# Shaping a nanobody against a Bacillaceae helix-turn-helix protein

The target is a helix-turn-helix domain-containing protein from Bacillaceae: MKEVTGKQLERLRNKEGWSKSDVARKLGIKTVSTYANWEYGIRQPDHEMLVKIADLYNVSTDFLLGREVEKSNLSLAFEDGGESLTPDEEEHLEAELKKYRELKKRFMSEKNRDNS

The starting nanobody is: QVQLVESGGGSVQAGGSLRLSCAASGKSLRFYTLGWFRQAPGKEREGVAALNPRRGRTYYADSVKGRFTVSLDNAKNTVYLQMNSLKPEDTALYYCAAGYRRPAFSLFEDDYDYWGQGTQVTVSA

The two are predicted to dock like this:
Amino acid sequence: MKEVTGKQLERLRNKEGWSKSDVARKLGIKTVSTYANWEYGIRQPDHEMLVKIADLYNVSTDFLLGREVEKSNLSLAFEDGGESLTPDEEEHLEAELKKYRELKKRFMSEKNRDNS
Amino acid sequence: QVQLVESGGGSVQAGGSLRLSCAASGKSLRFYTLGWFRQAPGKEREGVAALNPRRGRTYYADSVKGRFTVSLDNAKNTVYLQMNSLKPEDTALYYCAAGYRRPAFSLFEDDYDYWGQGTQVTVSA
């Protein structure tokens, strides 16, 4: 468990291109060694800090604990290994998904009507 | 581009309350990292509150914990800062900010891309 959480922390940090110092600063941690010991598996973040880390990266605590892989966050790993979505991209994708779902509902309704 | 406009500042006596508003145009704030900052005369601008709208989580500077509350009204596309039990040291120019890059919350200004012009809050002893 300690080693799994440390690996997840390192993976998330490397994906963002941040140093251990950057992450410690962003989490409000006074010394980088505190954070580094979490990555190394020497110590574990407490419950409150684990939630804060999950919030920082928009991942589940289950992902940090190695209990599951969160597929909604893995949508950032498109076939081309795409970057994290920007707010503009997220808003655009949500709008497009809503339009697609509405069209699909219409086609399914029309197909059922035609078959009756 | 998002444009941010703060309002609700003013003068109040110590112990009083104010509610700041930051209305946005152009883009939905729920997709951004949101924050409130303040700058007192002769001091550097400091983060006071951060909101991760996706998860509904809030973070506060130690100096304002328990007194300030940040929230987002999606329908009005407006972020609020409720300030209670105000102290003279809360006197400052208050800014709202929005960031479109990671991290998902931050009390550090270099993580934000868009800023309002600021609204003045003055707390008398």

The nanobody's CDR2 loop gathers around target Asp55 and Asn58, where a helix ends. CDR3 reaches from target Leu56 to the basic pair Arg25 and Lys26, while CDR1 meets an acidic stretch around target Glu90. Numbering is sequential along each chain, not an antibody scheme.

All structures and outcomes here are computed predictions, not laboratory measurements. Each round makes substitutions in the incumbent, the best design so far.

## Round 1: p.Arg102Gly

Arg102 in CDR3 forms a salt bridge with target Glu16. What happens when glycine replaces it?

The variant ranks worse, with no reliable placement on the target. Losing the charge pair, or loosening the loop, may be responsible.

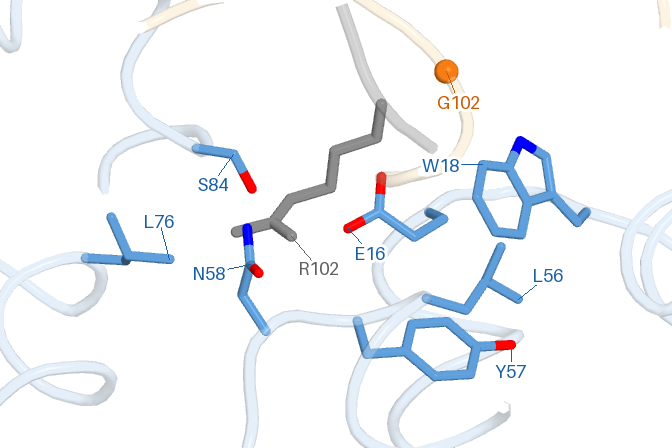
Shown on the earlier pose, p.Arg102Gly has the old side chain in gray, the new residue in orange and target residues, including Glu16 and Trp18, in blue. Only one of the repeated predictions is pictured each time, with dashes for its possible hydrogen bonds; the text counts only contacts that most of the models share.

## Round 2: p.Arg54Tyr and p.Gly99Val

Arg54 in CDR2 only grazes target Asn58, and Gly99 in CDR3 has no lasting contact. How do tyrosine and valine fare here?

They rank worse, and the pose is uncertain. The sparse original contacts do not explain why.

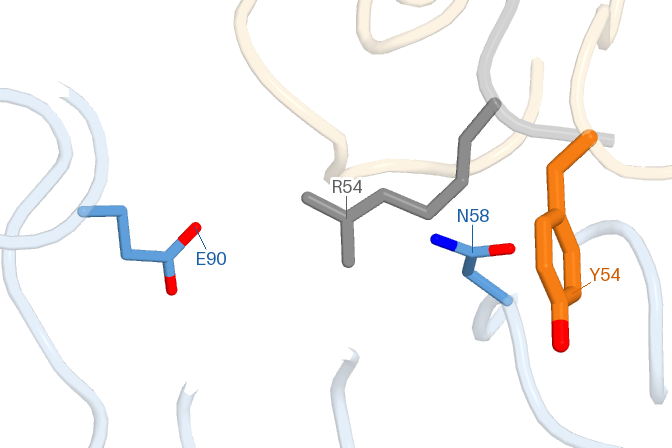
The p.Arg54Tyr substitution appears with target Asn58 and Glu90.

## Round 3: p.Asn52Leu and p.Arg55Pro

In CDR2, Asn52 hydrogen-bonds to target Asn58 and the Asp55 backbone. Binder Arg55 forms a salt bridge with target Asp55 and bonds to the Val59 backbone. What do leucine and proline bring?

The design ranks worse and finds no convincing pose. Neither new side chain can form hydrogen bonds, a likely handicap on this polar patch.

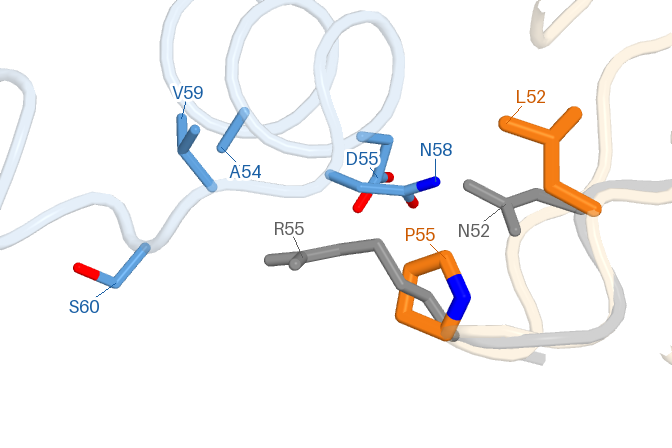
Overlaid on the earlier pose, p.Asn52Leu and p.Arg55Pro appear with target Asp55, Asn58 and Val59.

## Round 4: p.Tyr32Asn and p.Tyr59Glu

Tyr32 in CDR1 touches target Pro87 and hydrogen-bonds to Asp88. Tyr59 in CDR2 lies against target Lys52 and Asp55, bonding to the latter. Do smaller polar residues suit these positions?

Together they rank worse, leaving the placement unclear. Target Asp55 may repel the glutamate, though the loss of either ring could also matter.

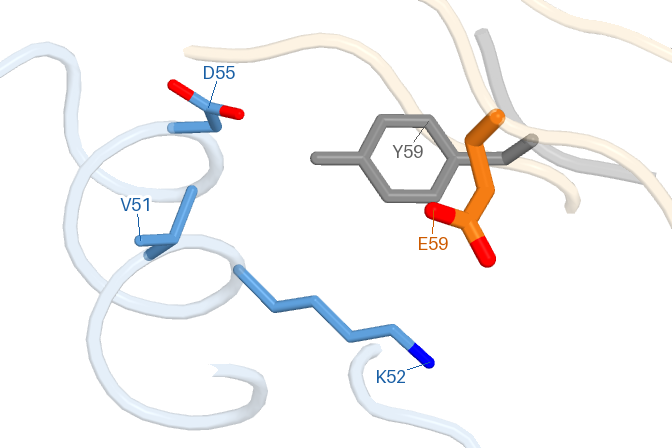
Target Val51, Lys52 and Asp55 accompany p.Tyr59Glu.

## Round 5: p.Arg30Ser and p.Ala104Gly

Arg30 in CDR1 forms a salt bridge with target Glu94. Ala104 in CDR3 rests against target Leu56, and their backbones share a hydrogen bond. What does trimming both do?

This design ranks better and becomes the incumbent. Ser30 has no stable partner, while Gly104 keeps the backbone bond. Binder Arg57 gains contact with target Val51, binder Ser28 loses its bond to target Glu91, and binder Arg55 leaves target Asn58. Glycine may let the loop settle more easily, but neither substitution is tested alone.

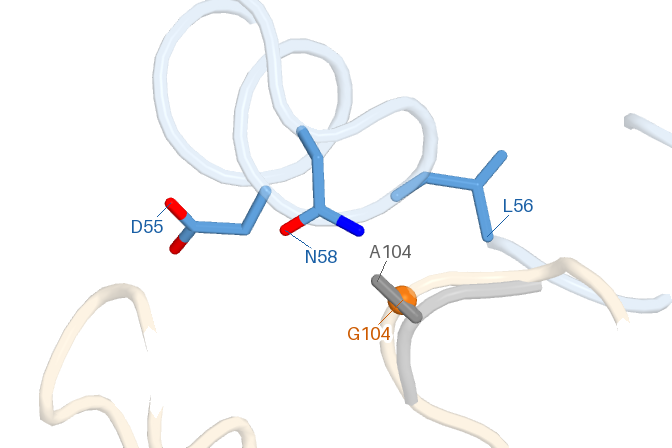
The p.Ala104Gly substitution is drawn with target Asp55, Leu56 and Asn58.

## Round 6: p.Asn52Gln and p.Phe105Glu

Binder Asn52 bonds to target Asp55 and Asn58, and Phe105 in CDR3 covers target Lys52, Asp55 and Leu56. How do a longer amide and an acid compare?

They rank far worse, without a dependable pose. Glutamate probably suits the leucine and aspartate beneath it poorly, and glutamine may overreach its partners.

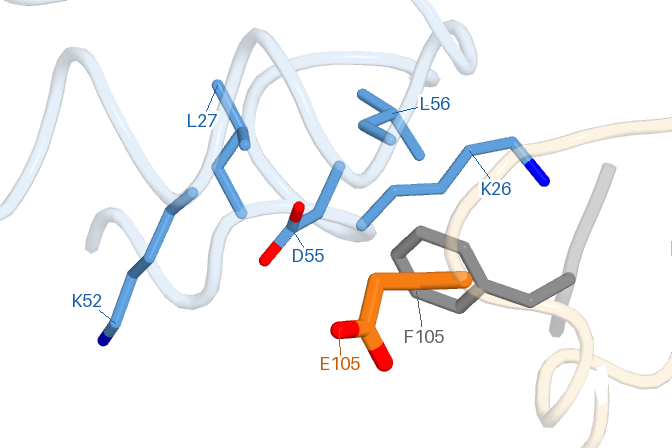
Here p.Phe105Glu appears among target Lys26, Leu27, Lys52, Asp55 and Leu56.

## Round 7: p.Asp110Glu

Asp110 in CDR3 forms a salt bridge with target Arg25. Does one extra methylene matter?

The variant ranks far better and is carried forward. Glu110 keeps the bridge, and binder Arg55 now also leans against target Val59. The longer side chain may pair with less strain, although such similar contacts hardly explain so large a gain.

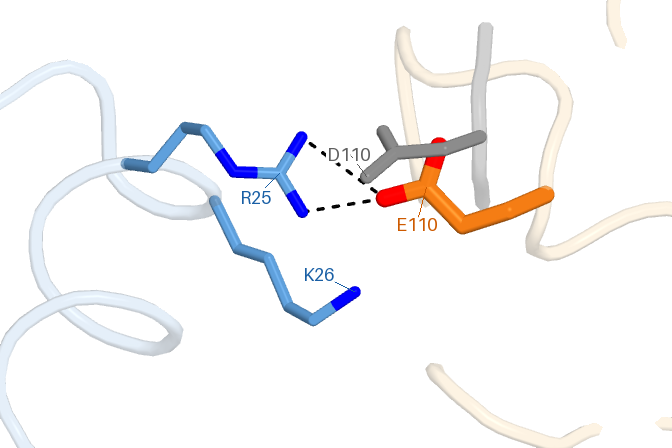
Target Arg25 and Lys26 are shown with p.Asp110Glu.

## Round 8: p.Arg102Gly and p.Asp113Ser

In CDR3, Arg102 still pairs with target Glu16, whereas Asp113 has no regular target partner. What if both charges go?

The result ranks far worse, and its pose is unresolved. Since p.Arg102Gly also does harm alone in round 1, it is the likelier cause.

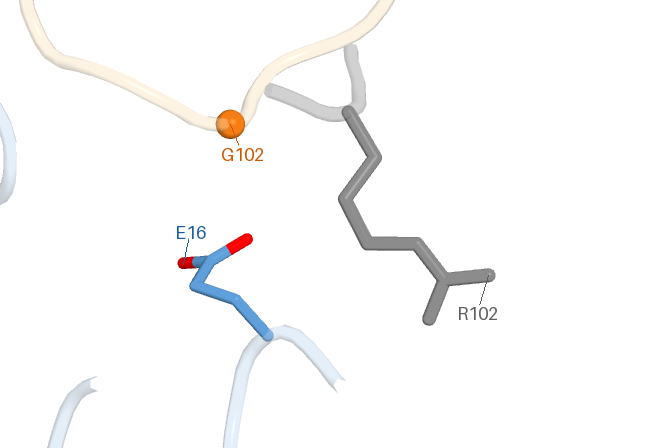
The p.Arg102Gly substitution is shown with target Glu16.

## Round 9: p.Tyr32Arg and p.Asp113Ser

In the incumbent, neither Tyr32 in CDR1 nor Asp113 in CDR3 touches the target consistently. What comes of making the binder more positive here?

It ranks worse and sits differently. Arg32 brushes target Asn58, Ser113 stays unengaged, and binder Glu110 adds a salt bridge to target Lys26. These contacts leave the drop unexplained, and they show that an extra bridge need not improve a design.

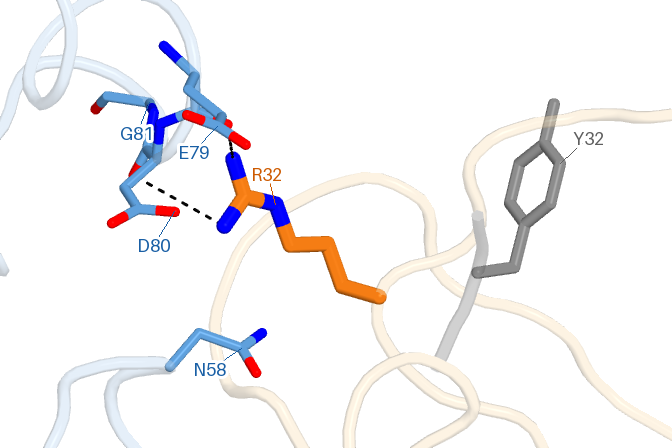
With the old binder laid onto the new pose, p.Tyr32Arg appears with target Asn58, Glu79 and Asp80.

## Round 10: p.Arg57Ser and p.Tyr100Phe

Arg57 in CDR2 touches target Val51 and forms a salt bridge with target Asp55. Tyr100 in CDR3 now lacks a persistent contact. Where do serine and phenylalanine leave the design?

It ranks better, and both substitutions stay. In a shifted pose, Ser57 hydrogen-bonds to target Asp55, while Phe100 remains unengaged. Binder Arg55 moves its packing from target Val59 to Ala54. A compact hydroxyl may fit this crowded spot more comfortably, but the credit cannot be divided between the substitutions.

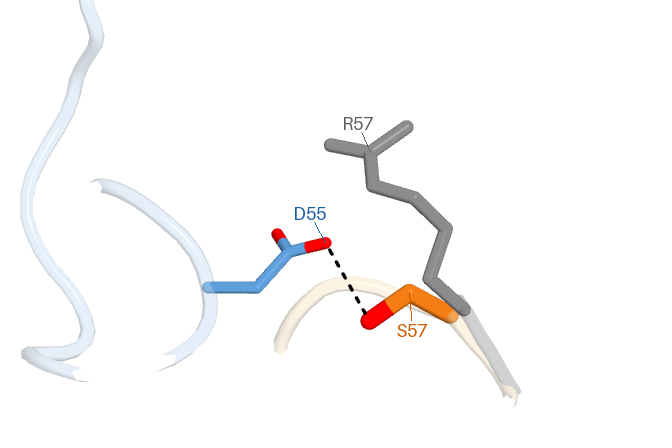
Target Asp55 is drawn with p.Arg57Ser, the old binder superposed on the new pose.

## Round 11: p.Ser57Ala and p.Asp111Gln

Binder Ser57 bonds to target Asp55, and Asp111 in CDR3 forms a salt bridge with target Lys26. What is the effect of removing the hydroxyl and the charge?

The design ranks far worse, with no trustworthy placement. Alanine cannot make the hydrogen bond and glutamine cannot make the salt bridge, so either loss could be the cause.

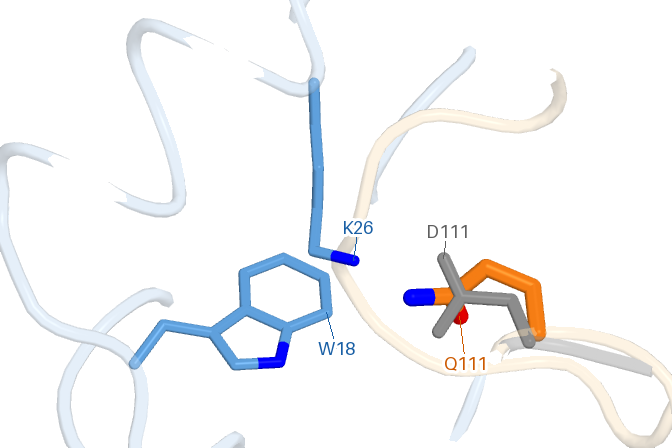
On the earlier pose, p.Asp111Gln appears with target Trp18 and Lys26.

## Round 12: p.Phe31His and p.Arg101Ile

Phe31 in CDR1 now rests against target Thr86 and Glu89, while Arg101 in CDR3 just reaches target Phe78. How do histidine and isoleucine rank?

Far worse, and no clear pose emerges. The more polar ring may pack less well, or the branched isoleucine may reshape CDR3.

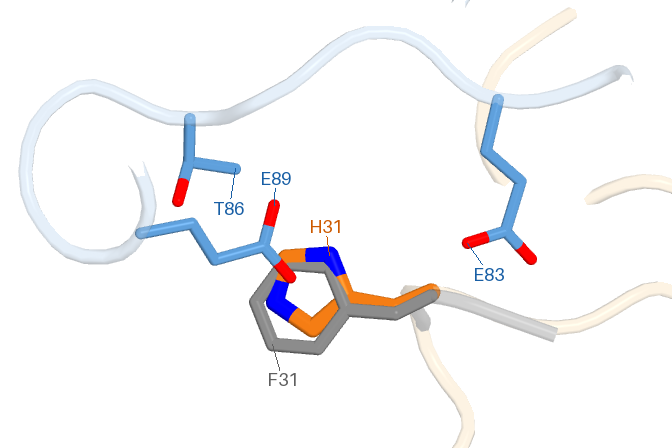
Laid onto the earlier pose, p.Phe31His is shown with target Glu83, Thr86 and Glu89.

## Round 13: p.Arg54Asn and p.Phe108Asp

Binder Arg54 now contacts target Ser84, and Phe108 in CDR3 lies across target Arg25 and Lys26. What follows from an amide at the first position and an acid at the second?

The pair ranks far worse and cannot be placed with confidence. Arginine and lysine have long hydrocarbon stems, which a ring probably covers better than a short acid does. Losing Arg54 may contribute too.

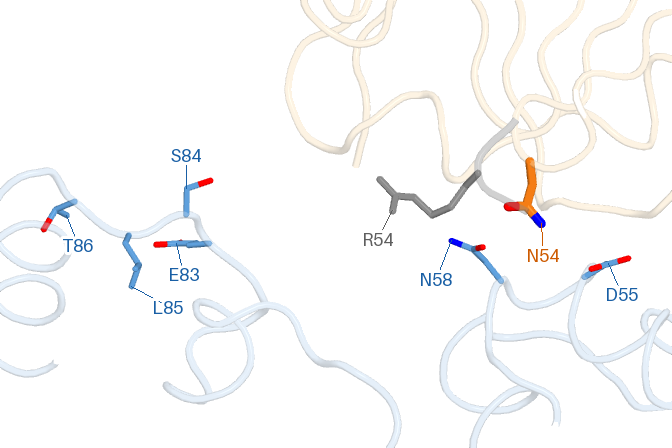
Target Asn58, Glu83 and Ser84 are among the residues drawn with p.Arg54Asn.

## Round 14: p.Asn52Leu and p.Tyr59Phe

Binder Asn52 bonds to target Asn58 and the Asp55 backbone, and binder Tyr59 both touches and bonds to that aspartate. Can nonpolar residues of similar shape stand in?

This variant ranks far worse, its position in doubt. Shape without hydrogen bonding seems insufficient at one or both sites.

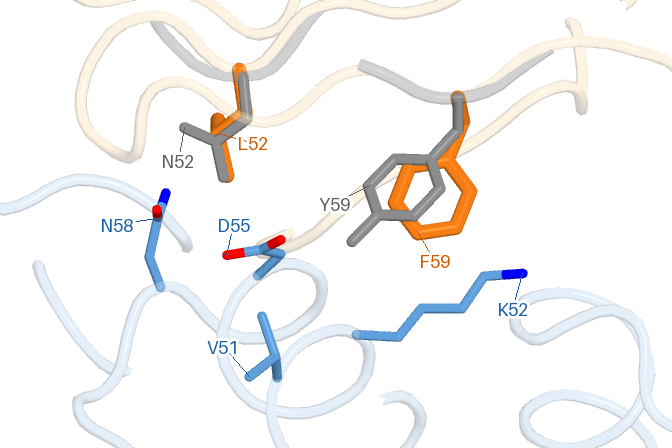
The earlier pose frames p.Asn52Leu and p.Tyr59Phe with target Lys52, Asp55 and Asn58.

## Round 15: p.Asn52Tyr

Binder Asn52 links target Asn58 and the Asp55 backbone. What does tyrosine, larger but also able to hydrogen-bond, do in its place?

It ranks far worse. The pose moves, and Tyr52 retains the bond to target Asn58 but not the backbone bond. Binder Arg55 also loses its packing against target Ala54 and Asp55. This lone substitution suggests that the position needs small size as well as polarity.

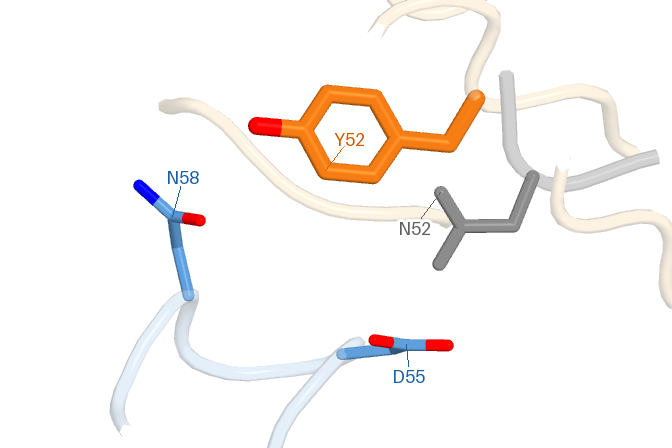
The p.Asn52Tyr substitution appears with target Asp55 and Asn58.

## Round 16: p.Arg55Phe and p.Ser57Leu

Binder Arg55 touches target Ala54, pairs with Asp55 and bonds to the Val59 backbone. Binder Ser57 bonds to the same aspartate. How do two hydrophobic side chains fare?

They rank far worse and yield no settled pose. They probably cover the target's charged carboxylate while depriving it of partners.

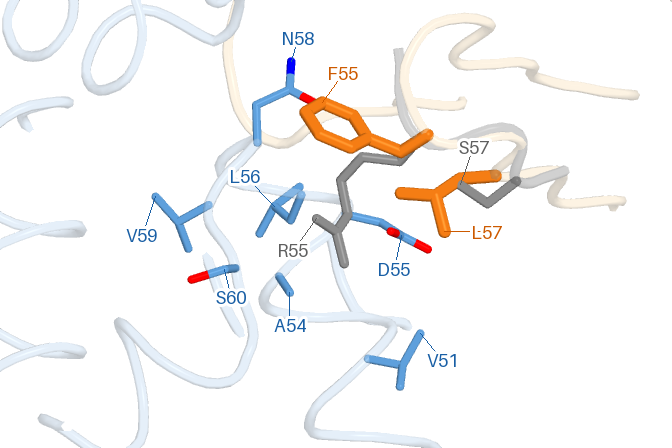
Superposed on the earlier pose, p.Arg55Phe and p.Ser57Leu appear with target Ala54, Asp55 and Val59.

## The final design

The round 10 design is the best overall and ranks far better than the start. It carries p.Arg30Ser, p.Arg57Ser, p.Tyr100Phe, p.Ala104Gly and p.Asp110Glu, and its interface is predicted with confidence.

Its sequence is: QVQLVESGGGSVQAGGSLRLSCAASGKSLSFYTLGWFRQAPGKEREGVAALNPRRGSTYYADSVKGRFTVSLDNAKNTVYLQMNSLKPEDTALYYCAAGFRRPGFSLFEEDYDYWGQGTQVTVSA

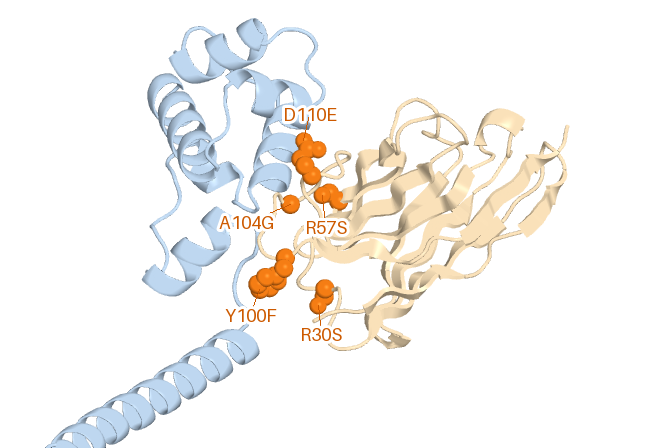
The final complex shows the target in pale blue and the binder in pale orange, with side chains that differ from the start as orange spheres.

## What this target wants

Around target Asp55 and Asn58, the predictions favor hydrogen-bonding side chains in CDR2: compact Asn52, positive Arg55, and the hydroxyls of Ser57 and Tyr59.

In CDR3 they favor Pro103 against target Trp18, the Gly104 backbone and Phe105 ring against target Leu56, and aromatic Phe108 across target Arg25 and Lys26. Binder Glu110 and Asp111 supply acids for that basic pair, with glutamate much preferred to aspartate at 110. In CDR1, Phe31 adds packing against target Thr86 and Glu89.

The predictions disfavor bulk at binder position 52 and glycine at 102, even though Arg102 is not among the final contacts. Paired substitutions, which are weaker evidence, also argue against nonpolar replacements around target Asp55, acids in place of the interface rings, and a neutral residue at binder position 111.